Nanobody design against a DUF4296 domain-containing protein from Chitinophagaceae

Target: MRFLFLSLFFLFSCSGEVPKGVLPPKKMEAVLYDVIRADEWVDFASLQDSTFRKFSKRTALYDSVFRLHSISKDDYRKSMSFYQGRPDLLKEILGSLKAKSDTALKRLNDTTKHL

Starting nanobody, numbered sequentially along the chain: EVQLVESGGGLVQPGGSLRLSCAASGYTSGIIVYGWYRQAPGKGREFVAAIYDDGSTSYADSVKGRFTISRDNSKNTVYLQMNSLRAEDTAVYYCAALAILTPPYLYWGQGTQVTVSS

The predicted pose of the binder on its target:
């Protein structure tokens, strides 16, 4: 007579996660870091080119950032919308970005001005 | 890590031409744009030209119609064709690359001197 022990593996999505389709905080931080670096390139290049199409070049660089991070533009937009509604989580991400770059918080505050 | 090495600088008369080369090595798969910058004595570094992953380009107003940026992906090499050179083009020319996924995000070559003088 064989004893069959059914172990219930509890899939542990521990620690109060982000919704399906939202980037986890560490992934969001890595993507934002590279988006900010892309913005800095565009801003610097545009100083000497009066015909510089910031929106077009910014979009091209963002598409490259998203491709190399294996995310879609929609993943990024949905994630930004989520984190803007969660100031506790967003504060942690922005604090970590500030430790890496003094320009991170300025970019988030000025995005509408440069887009 | 990315390494950038410029070559092709030199002395040229006004109206002359030079072709600069920038060979990239190392972590080149993370590069999303190449650029050329220049710095004249006593001045800040200024943007000259860029080439993006989609093949689009941009140029500083001061060089439009005279300079052309291009790339050869098989050689990881970026070029700057400089025509109709003027005295104000005299500078050290730097290749630059924006790479992502690892810091630092902006890489510079060591520079190549371009001197336009009669």
């Amino acid at each position: 007579m064989r004893f069959l022990f059914l172990s219930l593996f509890f899939l542990f999505s521990c620690s109060g996660e982000v919704p399906k389709g939202v980037l986890p905080p560490k992934k969001m931080e890595a993507v934002l870091y590279d988006v900010i670096r892309a913005d800095e390139w565009v801003d610097f290049a545009s100083l000497q080119d009066s015909t510089f199409r910031k929106f077009s070049k910014r979009t091209a660089l963002y598409d490259s950032v998203f491709r190399l991070h294996s995310i879609s533009k929609d993943d990024y937009r949905k994630s930004m919308s989520f984190y803007q509604g969660r100031p506790d989580l967003l504060k942690e991400i922005l604090g970590s970005l500030k430790a890496k770059s003094d320009t991170a918080l300025k970019r988030l505050n000025d995005t509408t001005k440069h887009l | 890590e990315v390494q950038l090495v410029e070559s092709g600088g030199g002395l040229v008369q006004p109206g002359g031409s030079l072709r600069l080369s920038c060979a990239a090595s190392g972590y080149t798969s993370g590069i999303i744009v190449y650029g050329w910058y220049r710095q004249a004595p006593g001045k800040g570094r200024e943007f000259v030209a860029a080439i993006y992953d989609d093949g689009s380009t941009s140029y500083a107003d001061s060089v439009k119609g005279r300079f052309t940026i291009s790339r050869d992906n098989s050689k990881n090499t970026v070029y700057l064709q400089m025509n109709s050179l003027r005295a104000e083009d005299t500078a050290v020319y730097y290749c630059a690359a924006l790479a992502i996924l690892t810091p630092p995000y902006l890489y510079w070559g060591q520079g190549t001197q371009v001197t336009v003088s009669s």

Every structure and binding outcome here is computed rather than measured.

1. Q: Is the Ile32→Gly + Leu106→Asp variant predicted to bind less well than the baseline, the starting nanobody?

A: Yes, less well. In the baseline, CDR1 Ile32 rests against target Leu61 and Ser64, and CDR3 Leu106 against target Trp41. The variant has no reliable pose, but glycine removes a nonpolar side chain, which plausibly weakens the helix contact. The baseline stays.

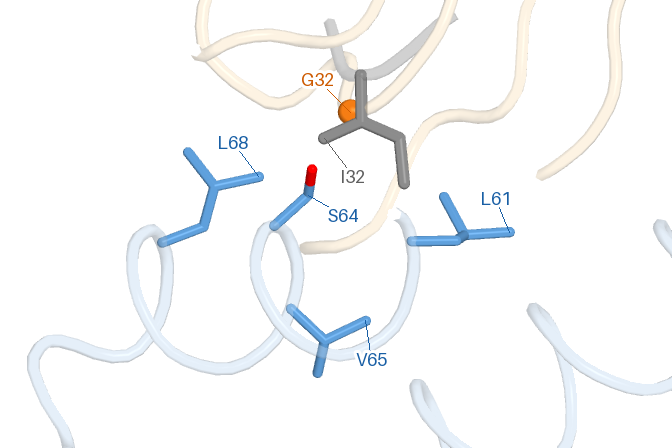
Ile32→Gly near target Leu61, Ser64, Val65 and Leu68, with the old side chain gray, the new orange and target residues blue. The close-ups each come from a single predicted structure, whose polar contacts are dashed; only those that persist from model to model count as bonds in the text.

2. Q: Does Tyr52→Ile + Tyr105→Glu compromise predicted binding?

A: No, it is a large improvement. CDR2 Ile52 trades tyrosine's hydrogen bond to target Trp41 for packing against that ring, and still touches target Lys57 and Leu61. CDR3 Glu105 loses a hydrogen bond to target Glu40 but adds a backbone one to target Arg37. Binder Ser58 and Tyr59 gain hydrogen bonds to target Asp49, while some framework packing is lost. A compact hydrophobe may seat CDR2 better, though neither mutation is tested alone. Both enter the baseline.

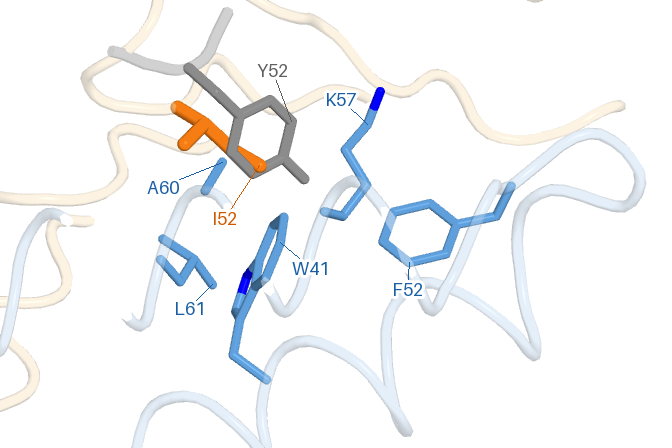
Tyr52→Ile near target Trp41, Lys57 and Leu61.

3. Q: With Val33→Ile + Ile100→Phe, would the modelled binder hold the target more firmly?

A: Yes, more firmly. CDR1 Ile33 keeps valine's contacts with target Trp41 and Leu61. CDR3 Phe100 retains target Asp34 and Val65, leaves Leu68 and reaches Arg37 and Ala38, while binder Ile32 shifts onto target Val65 and Leu68. The larger side chains probably fill the space along these helices better. Both are kept.

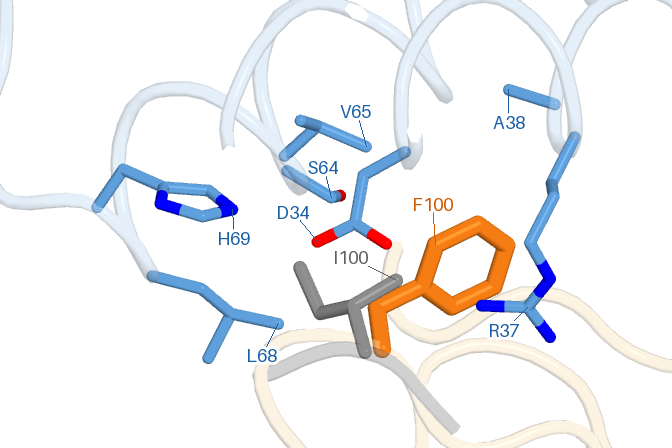
Ile100→Phe near target Asp34, Arg37, Ala38 and Val65.

4. Q: With Pro103→Val + Glu105→Ile, is the binder expected to become less sticky?

A: Yes, much less. CDR3 position 103 has no steady target contact either way. Binder Glu105 hydrogen-bonds to target Tyr33 and Arg37 and pairs with Arg107, whereas isoleucine only packs against Arg37. Binder Ala99 and Asp61 also lose backbone hydrogen bonds to the target, so the pair may disturb how the loop sits. The baseline stands.

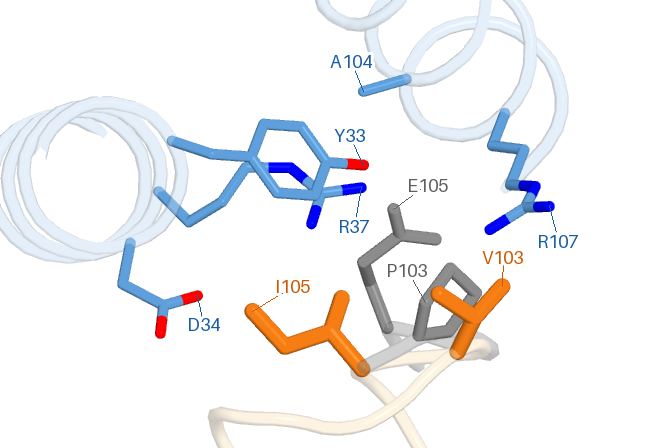
Pro103→Val + Glu105→Ile near target Tyr33, Arg37 and Arg107.

5. Q: Would Leu101→Asp + Pro104→Thr be predicted to bind less well than the baseline?

A: Yes, far less well, with no dependable pose. CDR3 Leu101 normally lies against target His69 and makes a backbone hydrogen bond to target Asp34, which might repel an aspartate. Binder Pro104 only grazes target Arg107 but may stiffen the loop. Neither mutation is kept.

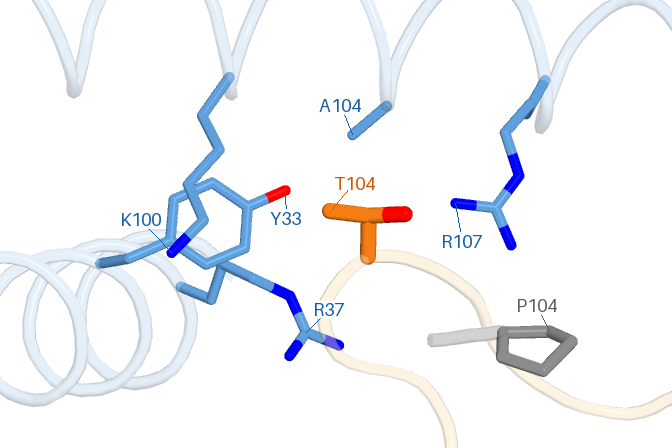
Pro104→Thr, overlaid on the baseline pose, near target Tyr33, Arg37 and Arg107.

6. Q: Does Ser58→Phe + Tyr59→Lys compromise binding in the model?

A: Yes, severely. CDR2 Phe58 keeps serine's contact with target Phe52 and adds Trp41, Ala45 and Lys57, but gives up the hydrogen bond to target Asp49. Binder Lys59 preserves tyrosine's backbone bond to that aspartate. The extra packing may not repay the lost polar bond, or the ring may crowd the site. The baseline is unchanged.

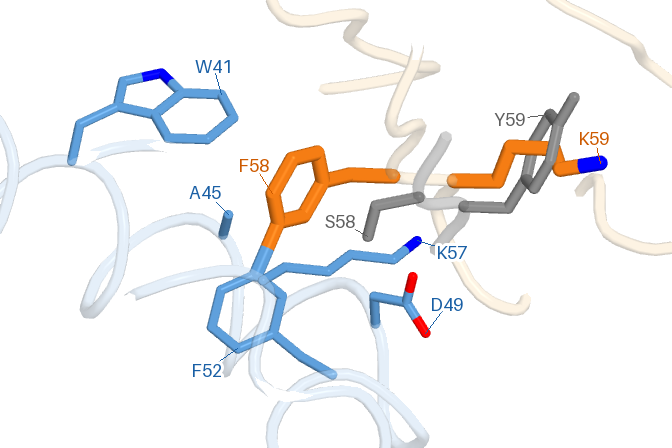
Ser58→Phe + Tyr59→Lys near target Trp41, Asp49, Phe52 and Lys57.

7. Q: Would Ile32→Gln + Asp53→Tyr give a firmer predicted hold?

A: No, a far weaker one, and the pose is uncertain. Binder Ile32 covers target Ser64, Val65 and Leu68, a largely nonpolar patch that glutamine probably suits poorly. CDR2 Asp53 hydrogen-bonds to target Ser64 and forms a salt bridge with Arg67, which tyrosine cannot reproduce. Both mutations are dropped.

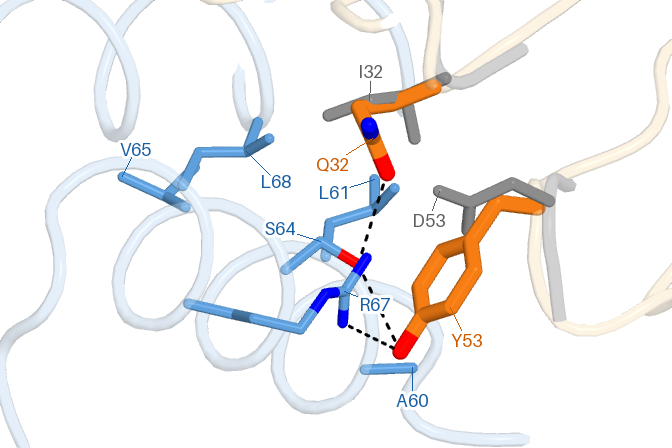
Ile32→Gln + Asp53→Tyr near target Ser64, Val65, Arg67 and Leu68.

8. Q: Does Tyr59→Phe + Pro104→Leu make the binder less sticky in the prediction?

A: Yes, much less, with no trustworthy pose. The old contacts explain little: binder Tyr59 bonds to target Asp49 through the backbone, and binder Pro104 hardly meets the target. Losing proline's restraint on CDR3 is one possible cause. The baseline remains.

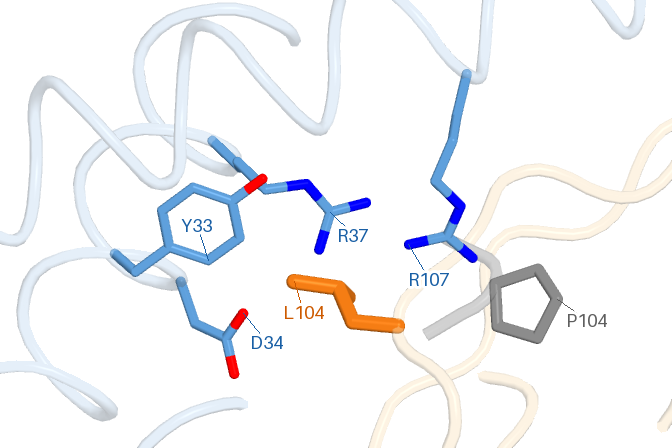
Pro104→Leu, overlaid on the baseline pose, near target Tyr33, Arg37 and Arg107.

9. Q: Is the Ile33→Asn + Leu101→Asn variant expected to bind less well?

A: Yes, far less well, and it cannot be placed reliably. Binder Ile33 sits against target Trp41 and Leu61, and binder Leu101 against target His69. Asparagine likely fails to replace this packing, since its amide needs polar partners when shielded from water. Neither is adopted.

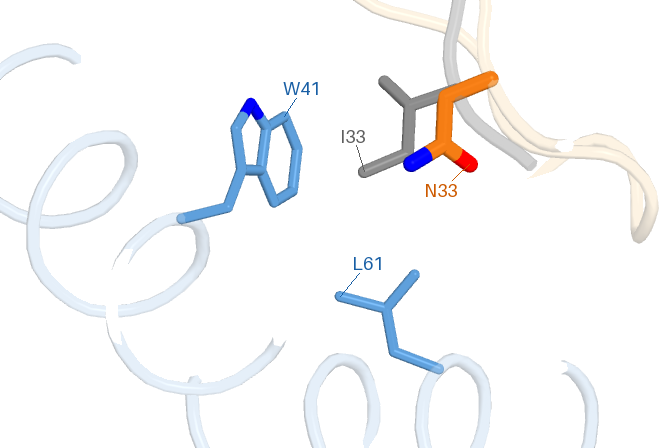
Ile33→Asn, overlaid on the baseline pose, near target Trp41 and Leu61.

10. Q: Does Asp53→Leu + Pro104→Tyr compromise computed binding?

A: Yes, greatly. Binder Leu53 still touches target Ser64 but loses both the hydrogen bond to it and the salt bridge with Arg67. Binder Tyr104 gains packing on target Arg107 and a backbone bond to Arg37, while neighboring Glu105 loses its polar contacts. The missing charge pair and a rearranged CDR3 may both contribute. The baseline holds.

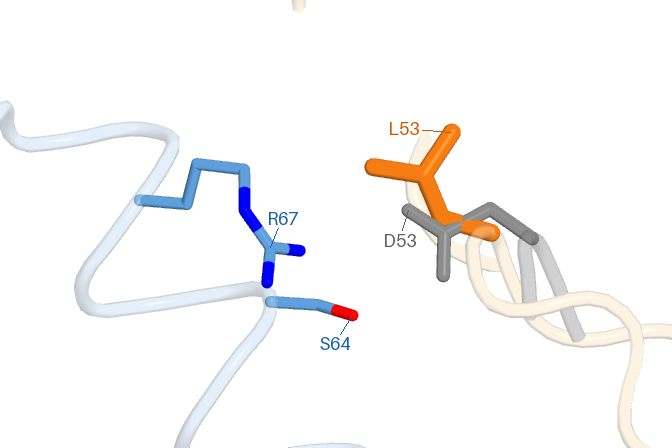
Asp53→Leu near target Ser64 and Arg67.

11. Q: With Gly30→Ala + Phe100→Asn, would the binder be predicted to grip more firmly?

A: No, far less firmly, and no clear pose emerges. CDR1 Gly30 only brushes target Leu68, whereas binder Phe100 spans target Asp34, Arg37, Ala38 and Val65. A small amide probably cannot fill that space, though alanine could also strain CDR1. Both are discarded.

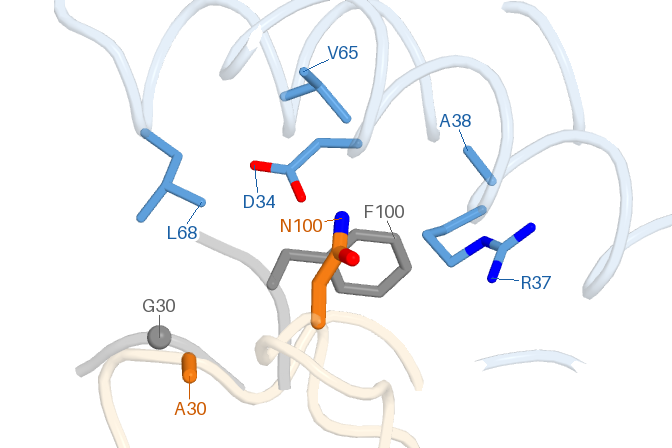
Gly30→Ala + Phe100→Asn near target Asp34, Arg37, Val65 and Leu68.

12. Q: With Ile33→Ser + Asp53→Thr, does the modelled binder become less sticky?

A: Yes, much less, and its placement is unresolved. Serine offers little of binder Ile33's nonpolar surface to target Trp41 and Leu61. Threonine can hydrogen-bond, but lacks binder Asp53's charge for target Arg67. Either loss could matter, and the baseline stays.

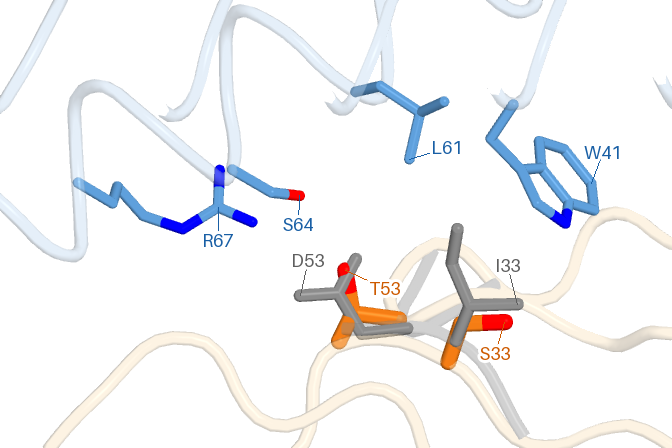
Ile33→Ser + Asp53→Thr, overlaid on the baseline pose, near target Trp41, Leu61, Ser64 and Arg67.

13. Q: Would Glu105→Tyr + Leu106→Asp be expected to bind less well than the baseline?

A: No, it is predicted to bind better. The restored binder Tyr105 packs against target Tyr33 and Arg37, replacing glutamate's hydrogen bonds and its salt bridge with target Arg107. Binder Leu106 by now only skims target Leu108, and aspartate makes no steady contact, so it may simply face water. Both enter the baseline. In hindsight, this points toward Ile52 for the gain in variant 2 and Gly32 for the loss in variant 1, although the surroundings differ.

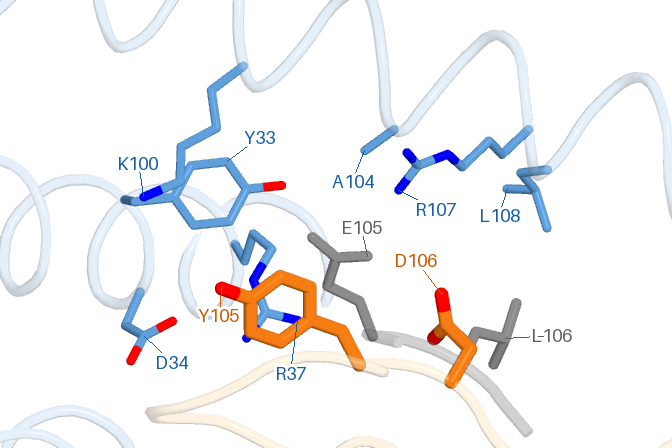
Glu105→Tyr + Leu106→Asp near target Tyr33, Arg37, Arg107 and Leu108.

14. Q: Does Leu98→Met + Phe100→Glu compromise predicted binding?

A: Yes, heavily. CDR3 Met98 contacts target Arg37, where leucine covered Trp41. Binder Glu100 loses phenylalanine's packing and puts a negative charge near target Asp34, and binder Tyr105 lets go of target Arg37. Repulsion and lost nonpolar contact are likely causes. Neither mutation is retained.

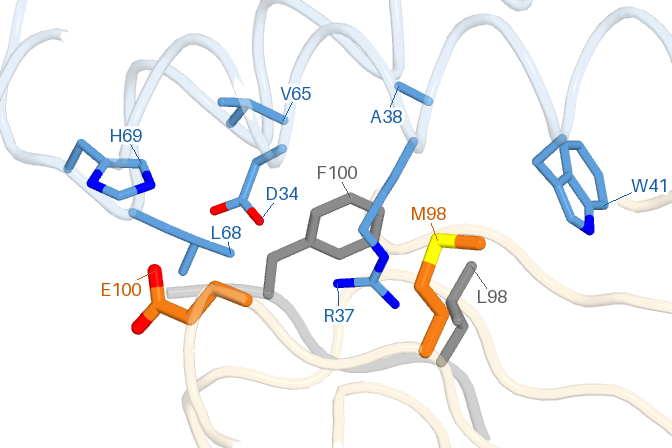
Leu98→Met + Phe100→Glu near target Asp34, Arg37 and Trp41.

15. Q: Would Tyr59→Arg + Phe100→Met hold the target more firmly in the model?

A: No, about as firmly as before. Binder Arg59 keeps the backbone bond to target Asp49. Binder Met100 reproduces phenylalanine's contacts and adds target Leu68, as binder Ile32 moves from that residue to target Leu61. Position 100 seems to need nonpolar bulk more than an aromatic ring. The baseline is kept.

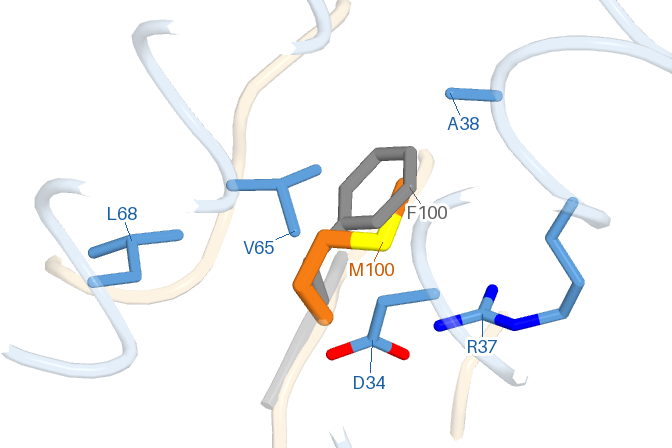
Phe100→Met near target Asp34, Arg37, Ala38, Val65 and Leu68.

16. Q: Is Ile32→Thr + Ile52→Arg predicted to make the binder less sticky?

A: Yes, far less sticky, with no convincing pose. Threonine offers less nonpolar surface than binder Ile32 to target Val65 and Leu68. Arginine replaces binder Ile52's contact with target Trp41 and Leu61 with a long, charged side chain, probably unwelcome so near target Lys57. The baseline is unchanged.

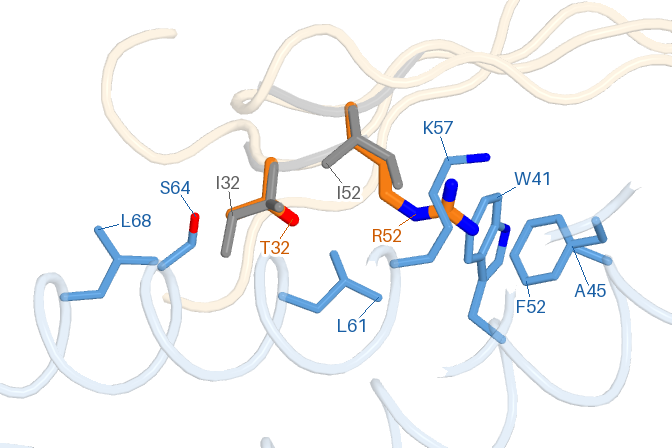
Ile32→Thr + Ile52→Arg, overlaid on the baseline pose, near target Trp41, Lys57, Leu61 and Leu68.

17. Q: Would the Ile52→Arg + Asp53→Ile variant be predicted to bind less well?

A: Yes, far less well, and the pose is again unreliable. The pair puts a charge where the binder meets nonpolar target Trp41 and Leu61, and removes the charge that paired with target Arg67. Both plausibly mismatch the surface, so neither is kept.

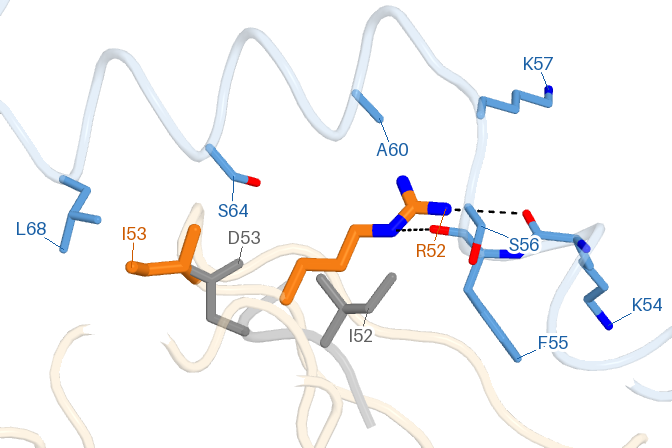
Ile52→Arg + Asp53→Ile near target Lys57, Ala60 and Ser64.

The best design is variant 13, which differs from the start by Val33→Ile + Tyr52→Ile + Ile100→Phe + Leu106→Asp. It has a confidently modelled interface and is predicted to bind far better than the starting nanobody.

Final sequence: EVQLVESGGGLVQPGGSLRLSCAASGYTSGIIIYGWYRQAPGKGREFVAAIIDDGSTSYADSVKGRFTISRDNSKNTVYLQMNSLRAEDTAVYYCAALAFLTPPYDYWGQGTQVTVSS

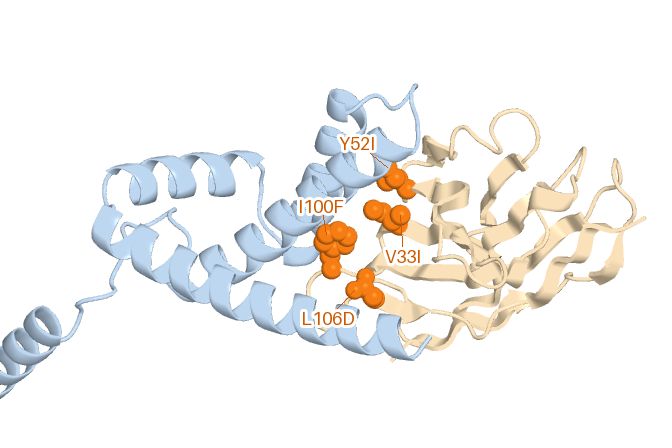
The final complex, with the target pale blue, the binder pale orange and side chains that differ from the start as orange spheres.

The predictions favor a binder that covers the target's helices with nonpolar side chains: Ile33, Ile52 and Leu98 around target Trp41 and Leu61, Ile32 on target Val65 and Leu68, and Leu101 on target His69. Binder position 100 suits phenylalanine or methionine between target Ala38 and Val65, and position 105 suits tyrosine against target Tyr33 and Arg37.

Around this core, the models favor binder Asp53 for target Ser64 and Arg67, and Ser58 for target Asp49, with framework Asp61 and Lys64 bonding to the same target loop. They disfavor small, polar or charged replacements in the core, especially an acid near target Asp34, as well as bulk at binder position 58 and loss of binder Pro103 or Pro104. Because every variant carries two mutations, each single-position preference remains an inference.